Side-chain substitutions in a minibinder against a Thermoprotei CRM domain-containing protein

The starting design was a 65-residue minibinder whose three helices all lay against the target, a CRM domain-containing protein from Thermoprotei.

Target sequence, possibly one domain of the protein: MSSEKEFRRKLERRDVNRIMSTEKAVIRIGVKGLTEGLLNEIKRQLNARGVIKIRVLKSVREKITEEDLKEFLRKINARIISRRGYVYLVAKT

Starting design: PPLPSAPEVVRRIDEAKRETAKMKSKSAKERRAREVVQQLAPALRANPNLAIQAGLFLRMIAEEQ

Backbone model:
Amino acid sequence: MSSEKEFRRKLERRDVNRIMSTEKAVIRIGVKGLTEGLLNEIKRQLNARGVIKIRVLKSVREKITEEDLKEFLRKINARIISRRGYVYLVAKT
Amino acid sequence: PPLPSAPEVVRRIDEAKRETAKMKSKSAKERRAREVVQQLAPALRANPNLAIQAGLFLRMIAEEQ
Repeated sequence: MSSEKEFRRKLERRDVNRIMSTEKAVIRIGVKGLTEGLLNEIKRQLNARGVIKIRVLKSVREKITEEDLKEFLRKINARIISRRGYVYLVAKT
Repeated sequence: PPLPSAPEVVRRIDEAKRETAKMKSKSAKERRAREVVQQLAPALRANPNLAIQAGLFLRMIAEEQ
């Protein structure tokens, strides 16, 4: 099996779900909201780690929609590739 | 030789994206992407987050057109 097939398989829903359930979020979005400082930190983490998990804390989940987060991430050429509740898996485009 | 660091792997995938974006042939893009992923495979096996990043790169090319 070629390395290409192996890594395309890692994109399958089962493998993404496993990562979503077992890894801790690298970034937590709280009461400060979607700031320029947060955007810079997300960019840094993506460059350092590749795909990362972001959690929207309970205190702000009514104020920050998935669409808000999508627009915010577009500023650094990033996108949501999976969501489970208020935890998002984010990658560079 | 030691495995490349995660930032180095991310940089190499980004470089491959730019390189393939300049190509005209989808099959040439796919061949080059496969080469890069194979070169990085030991590092990708060691880090699931990098493996997903590489898989997204391969999917982007496969879904082009």

The structures and binding effects described here were computed, and would need to be confirmed by experiment.

On binder helix 1, P7 and V10 rested on target A48 and N47, D14 formed a salt bridge with target K92, and K17 hydrogen-bonded to the backbone of target T93. Helix 2 gathered V37, A41 and L44 around target F7, while its R34 and R45 paired with target E4 and E6. On helix 3, N49 hydrogen-bonded to target E23 and the V51 backbone, I52 lay against target I19 and V51, and L56 covered target L11 and I81. Each mutant was made from and compared with the template, meaning the best design up to that point. All substitutions were in the binder.

1. L50→Y was a large predicted loss for binding. The helix 3 leucine had only grazed target R49 and G50, yet with tyrosine the binder could not be placed reliably. The ring may have needed more room, although such light contacts did not explain the size of the loss.

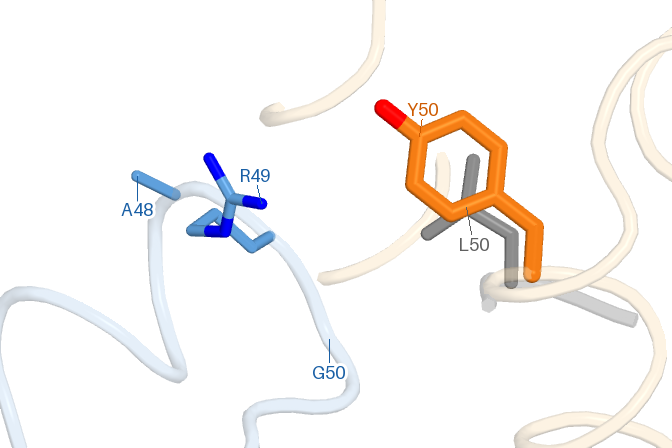
L50→Y beside target A48, R49 and G50, with the old side chain gray, the new one orange and target residues blue. Throughout, dashed lines are the polar contacts of just the one model drawn; some don't hold up in repeat predictions, and the text doesn't count them.

2. With L56→E, computed binding deteriorated sharply relative to the template. Leucine had covered target L11 and I81, and the mutant found no convincing fit. Burying a carboxylate against these hydrocarbon side chains would probably cost favorable interactions with water.

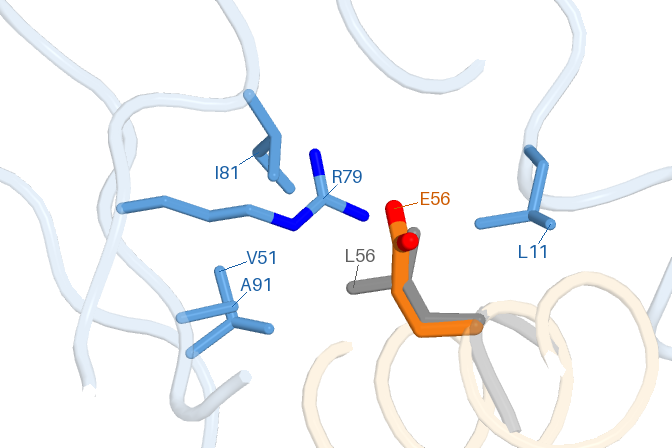
L56→E laid onto the template's pose, with target L11, V51, R79, I81 and A91.

3. K17→Q probably impaired binding, according to the prediction. Glutamine kept the hydrogen bond from helix 1 to the backbone of target T93. Elsewhere, binder R45 gained packing against target E6 and F7, while binder N49 lost its packing against target V51. Since the hydrogen bond survived, lysine's charge or reach may have mattered.

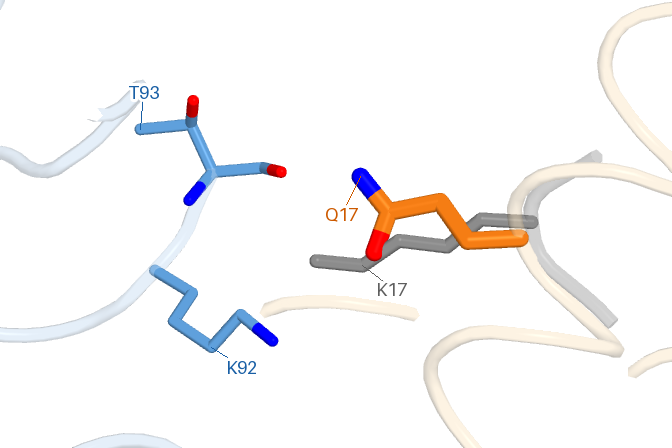
K17→Q beside target K92 and T93.

4. I'd call L44→F a heavy loser for predicted binding. The helix 2 leucine had rested against target F7, and phenylalanine left the binder's position uncertain. Two aromatic rings can pack well, but the space here may not have allowed it.

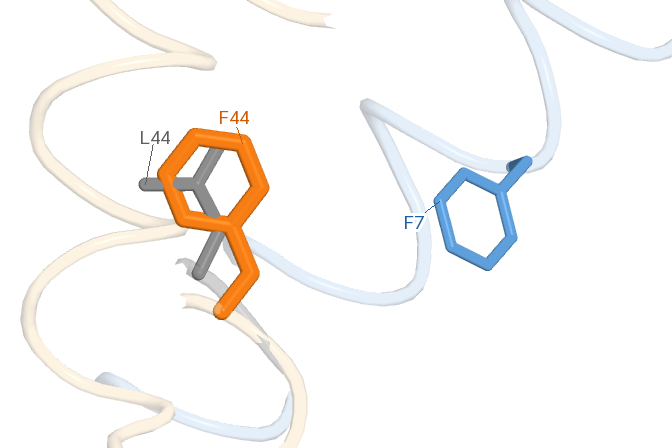
L44→F beside target F7.

5. L44→R with R59→L was a large loss for modelled binding. Arginine at 44 made no lasting contact where leucine had met target F7. On helix 3, R59 had lain against target L11, whereas its replacement only brushed target R8. Binder Q53 gained a hydrogen bond to the target G50 backbone, but binder L56 left target I81. Either substitution could have been responsible.

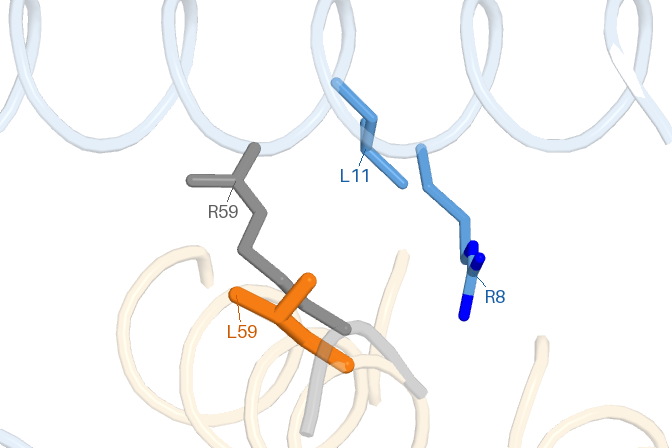
R59→L with target R8 and L11.

6. For A6→L with V37→Q, predicted binding fell far below that of the template, and no dependable complex emerged. A6 on helix 1 had skimmed target A48, while V37 on helix 2 had met target S3 and F7. Added bulk at the first site or a polar amide against the ring at the second might have been the cause.

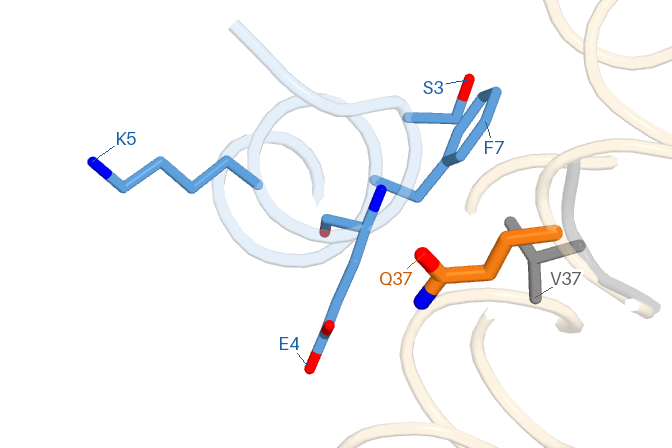
V37→Q laid onto the template's pose, with target S3, E4, K5 and F7.

7. L44→P was expected to impair binding severely. The contact with target F7 disappeared and proline found no other partner, although binder Q53 settled against target G50. Proline lacks a backbone amide hydrogen and may also have disturbed helix 2.

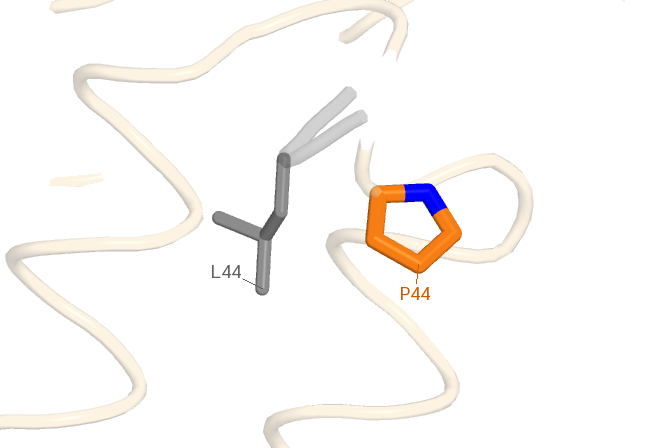
L44→P, with the old binder laid onto the new pose.

8. I'd call L44→M with R45→I a loser by a wide computed margin. The original helix 2 pair had supplied packing against target F7 and a salt bridge to target E6, and the mutant had no well-defined placement. Methionine remained hydrophobic but differed in shape, and isoleucine could not pair with an acid. Their effects were not separated.

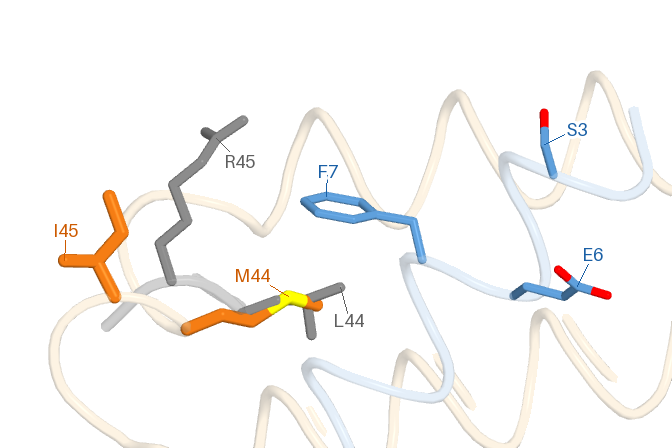
L44→M and R45→I with target S3, E6 and F7.

9. G55→L with L58→H was a major predicted loss for binding. On helix 3, glycine had lightly touched target F7 and L11, and L58 had leaned on target E4 and R8. The mutant could not be positioned with confidence. Crowding at 55 and a more polar side chain at 58 were both plausible causes.

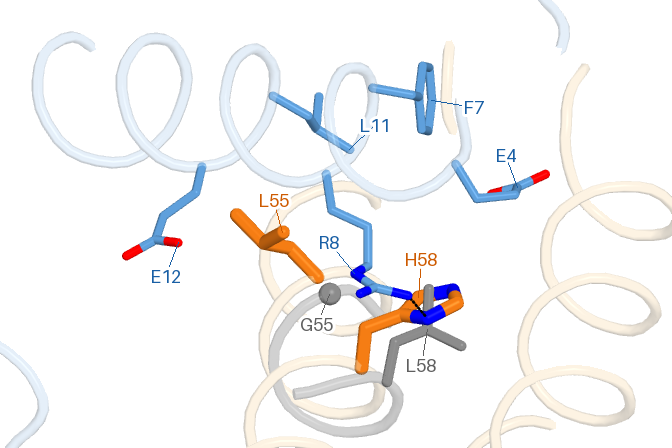
G55→L and L58→H with target E4, F7, R8, L11 and E12.

10. With A6→P and G55→N, predicted binding improved, and this mutant became the template. Proline, like alanine, stayed at the fringe, near target N47 and A48. Asparagine replaced glycine's faint contacts with a hydrogen bond to target E12. Binder E63 gained a salt bridge to target R9, though binder R59 drew close to that same positive charge and binder L58 lost its packing on target R8. A small polar side chain plausibly suited this charged target helix, but neither substitution was tested alone.

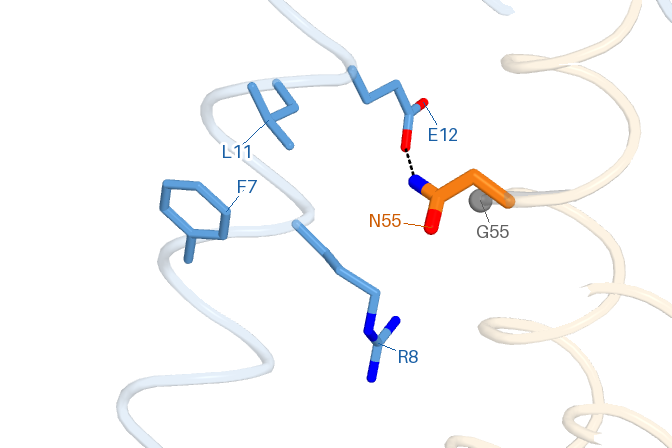
G55→N with target F7, R8, L11 and E12.

11. P6→L with L56→E was predicted to impair binding greatly, and gave no trustworthy arrangement of the two chains. Proline had only grazed target N47 and A48, whereas L56 had covered target I81. Glutamate at 56 had already been damaging alone in mutant 2, making it the likelier cause, though leucine at 6 may have contributed.

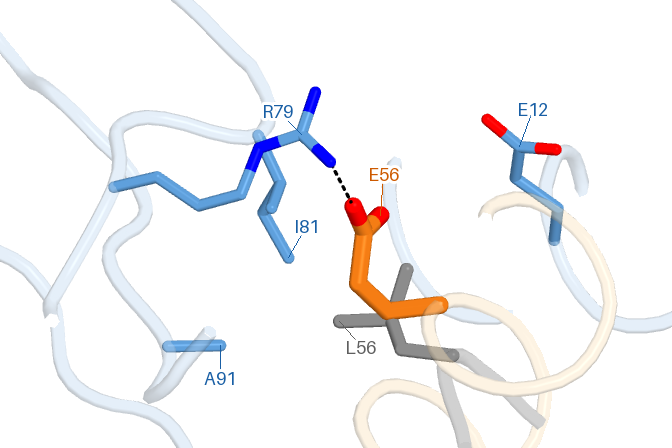
L56→E with target E12, R79, I81 and A91.

12. I'd call R34→Q about neutral for predicted binding, and it was not kept. The helix 2 arginine had paired with target E4 but also sat near the like charge of target R8. Glutamine held no steady contact, while binder P48 and N49 gained packing against target I19. The salt bridge appeared dispensable.

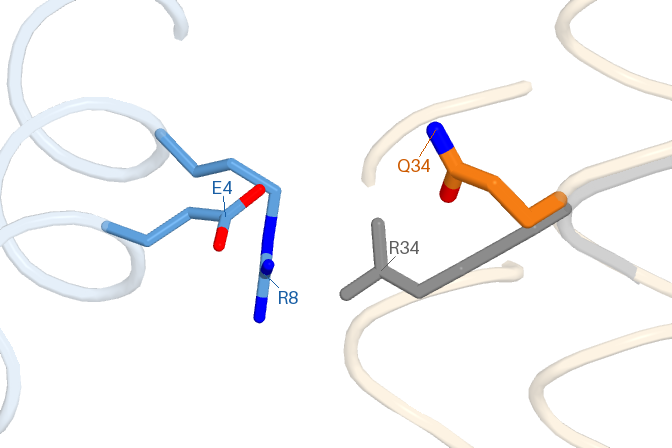
R34→Q with target E4 and R8.

13. I52→L was a computed gain for binding and was carried forward. On helix 3, isoleucine had touched target D15, V16 and V51; leucine kept these and also reached target E12 and I81. Moving the branch one carbon outward apparently fitted the space between the target's helix and sheet better, and leucine also generally favors helices. Binder P48 and N49 gained contact with target I19, and N49 exchanged packing on target V51 for a backbone-to-backbone hydrogen bond. Both charge interactions with target R9 disappeared.

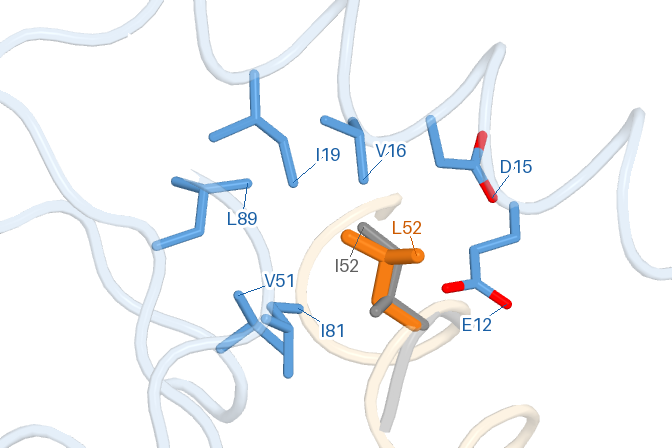
I52→L among target E12, D15, V16, I19, V51, I81 and L89.

14. With L56→F and A62→E, modelled binding improved, and both helix 3 substitutions entered the template. Where leucine had met only target I81, phenylalanine spread across target R79, I81, A91, K92 and T93. Alanine at 62 had lacked a regular partner, but glutamate lay against target K5 and formed a salt bridge with target R8. Binder K17 also gained packing on target T93, and binder Q53 on target G50 and A91. Broader coverage of the sheet and a complementary charge could each have helped.

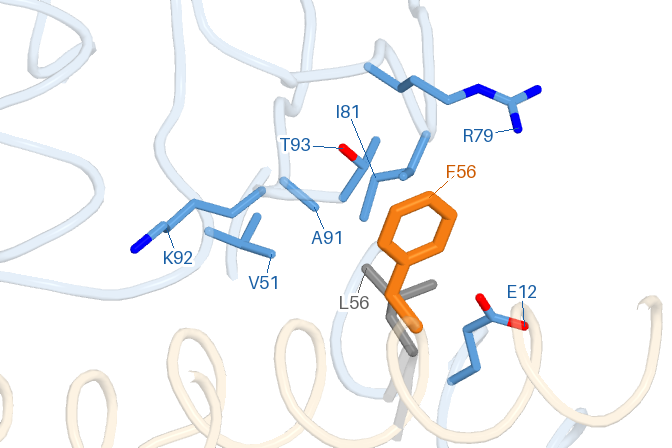
L56→F with target E12, V51, R79, I81, A91, K92 and T93.

15. L52→F probably impaired binding, and by a large predicted amount. Leucine had nestled among target E12, D15, V16, I19 and V51, and with phenylalanine no reliable fit was found. This enclosed site seemed unable to take the rigid ring that position 56 had accommodated.

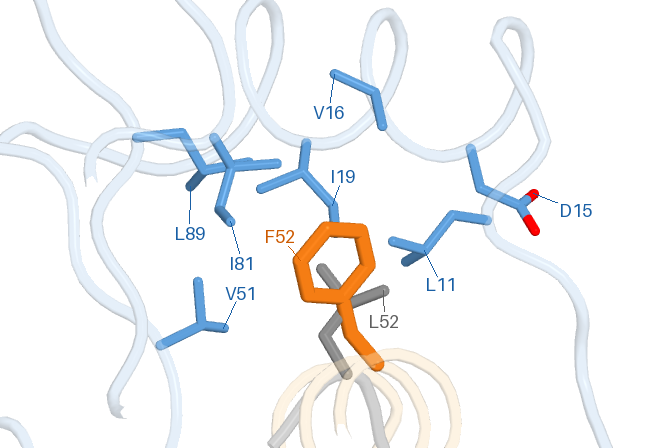
L52→F among target L11, D15, V16, I19, V51, I81 and L89.

16. I'd call R34→Q with L58→F roughly neutral for computed binding, so the template stood. Glutamine again gave up the salt bridge to target E4, while phenylalanine lay against target R8 as leucine had. Binder N55 gained a hydrogen bond and packing with target E12, and binder E62 paired with target R9, without evident net benefit.

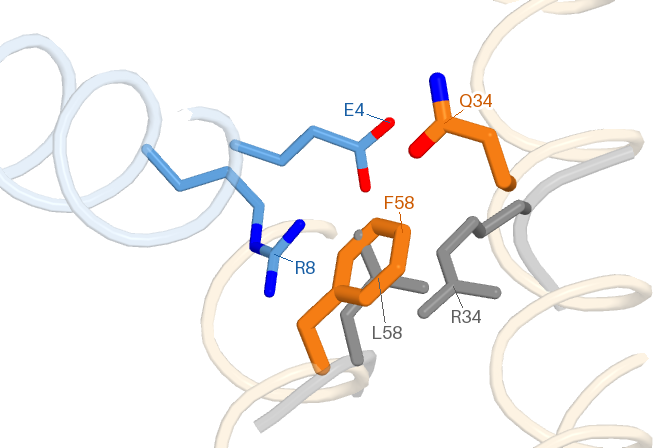
R34→Q and L58→F with target E4 and R8.

17. P6→V with L52→D was a severe predicted loss for binding, and left the complex poorly defined. Proline had merely skimmed target N47, A48 and R49. Aspartate at 52 would put a charge where leucine had met hydrophobic target V16, I19 and V51, beside acidic target E12 and D15. That mismatch was the likelier explanation, although it was not tested alone.

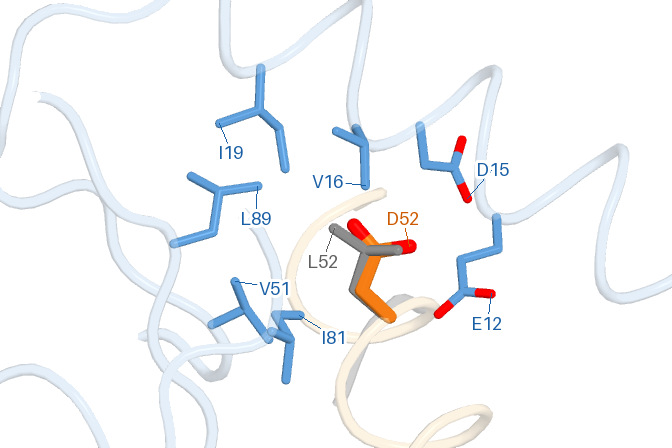
L52→D laid onto the template's pose, with target E12, D15, V16, I19, V51, I81 and L89.

18. With A51→M and Q53→A, predicted binding persisted essentially unchanged, and neither helix 3 substitution was kept. Methionine only brushed target D15, as alanine had. Shortening residue 53 preserved contact with target G50 but removed those with target A91 and K92, including a hydrogen bond to the K92 backbone. Binder N55 gained packing on target E12, and binder L58 lost it on target R8. Glutamine's extra contacts seemed either minor or compensated.

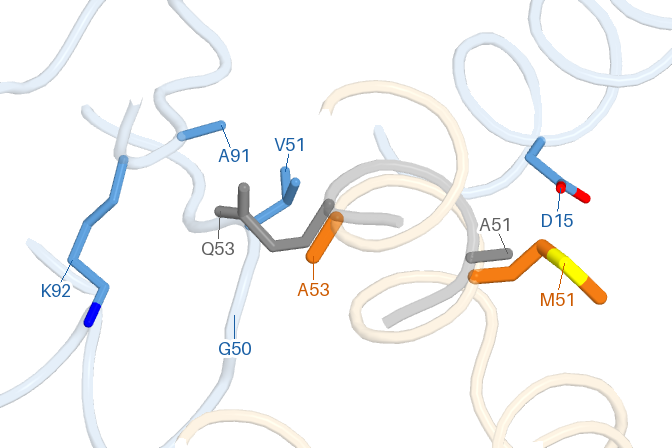
A51→M and Q53→A with target D15, G50, V51, A91 and K92.

The best design was mutant 14, which carried A6→P, I52→L, G55→N, L56→F and A62→E. It was predicted to bind far better than the starting design, with a confidently modelled interface.

Final design: PPLPSPPEVVRRIDEAKRETAKMKSKSAKERRAREVVQQLAPALRANPNLALQANFFLRMIEEEQ

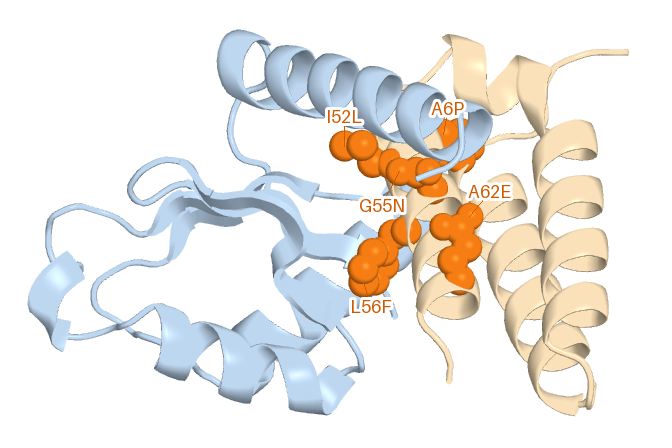
The final complex, with the target pale blue, the binder pale orange and side chains that differ from the start as orange spheres.

Overall, the predictions favored an interface carried mainly by binder helix 3. Position 52 did best with leucine, set against target V16, I19 and V51, and position 56 called for a hydrophobic side chain over target I81 and A91. Phenylalanine there was favored together with glutamate at 62, facing target R8, and asparagine at 55 together with proline at 6. Polar contacts surrounded this core: binder N49 bonded to target E23 and the V51 backbone, binder N55 bonded to target R8 in the final model, and binder R59 paired with target E12. Helix 1 held target K92 and T93 through D14 and K17, with lysine preferred to glutamine at 17. Binder positions 34, 51, 53 and 58 tolerated some change.

The predictions argued against glutamate at 56, phenylalanine and probably aspartate at 52, and tyrosine at 50. They also favored keeping binder L44: every mutant that replaced it in the starting design fared far worse, although its partner, target F7, lay outside the final interface.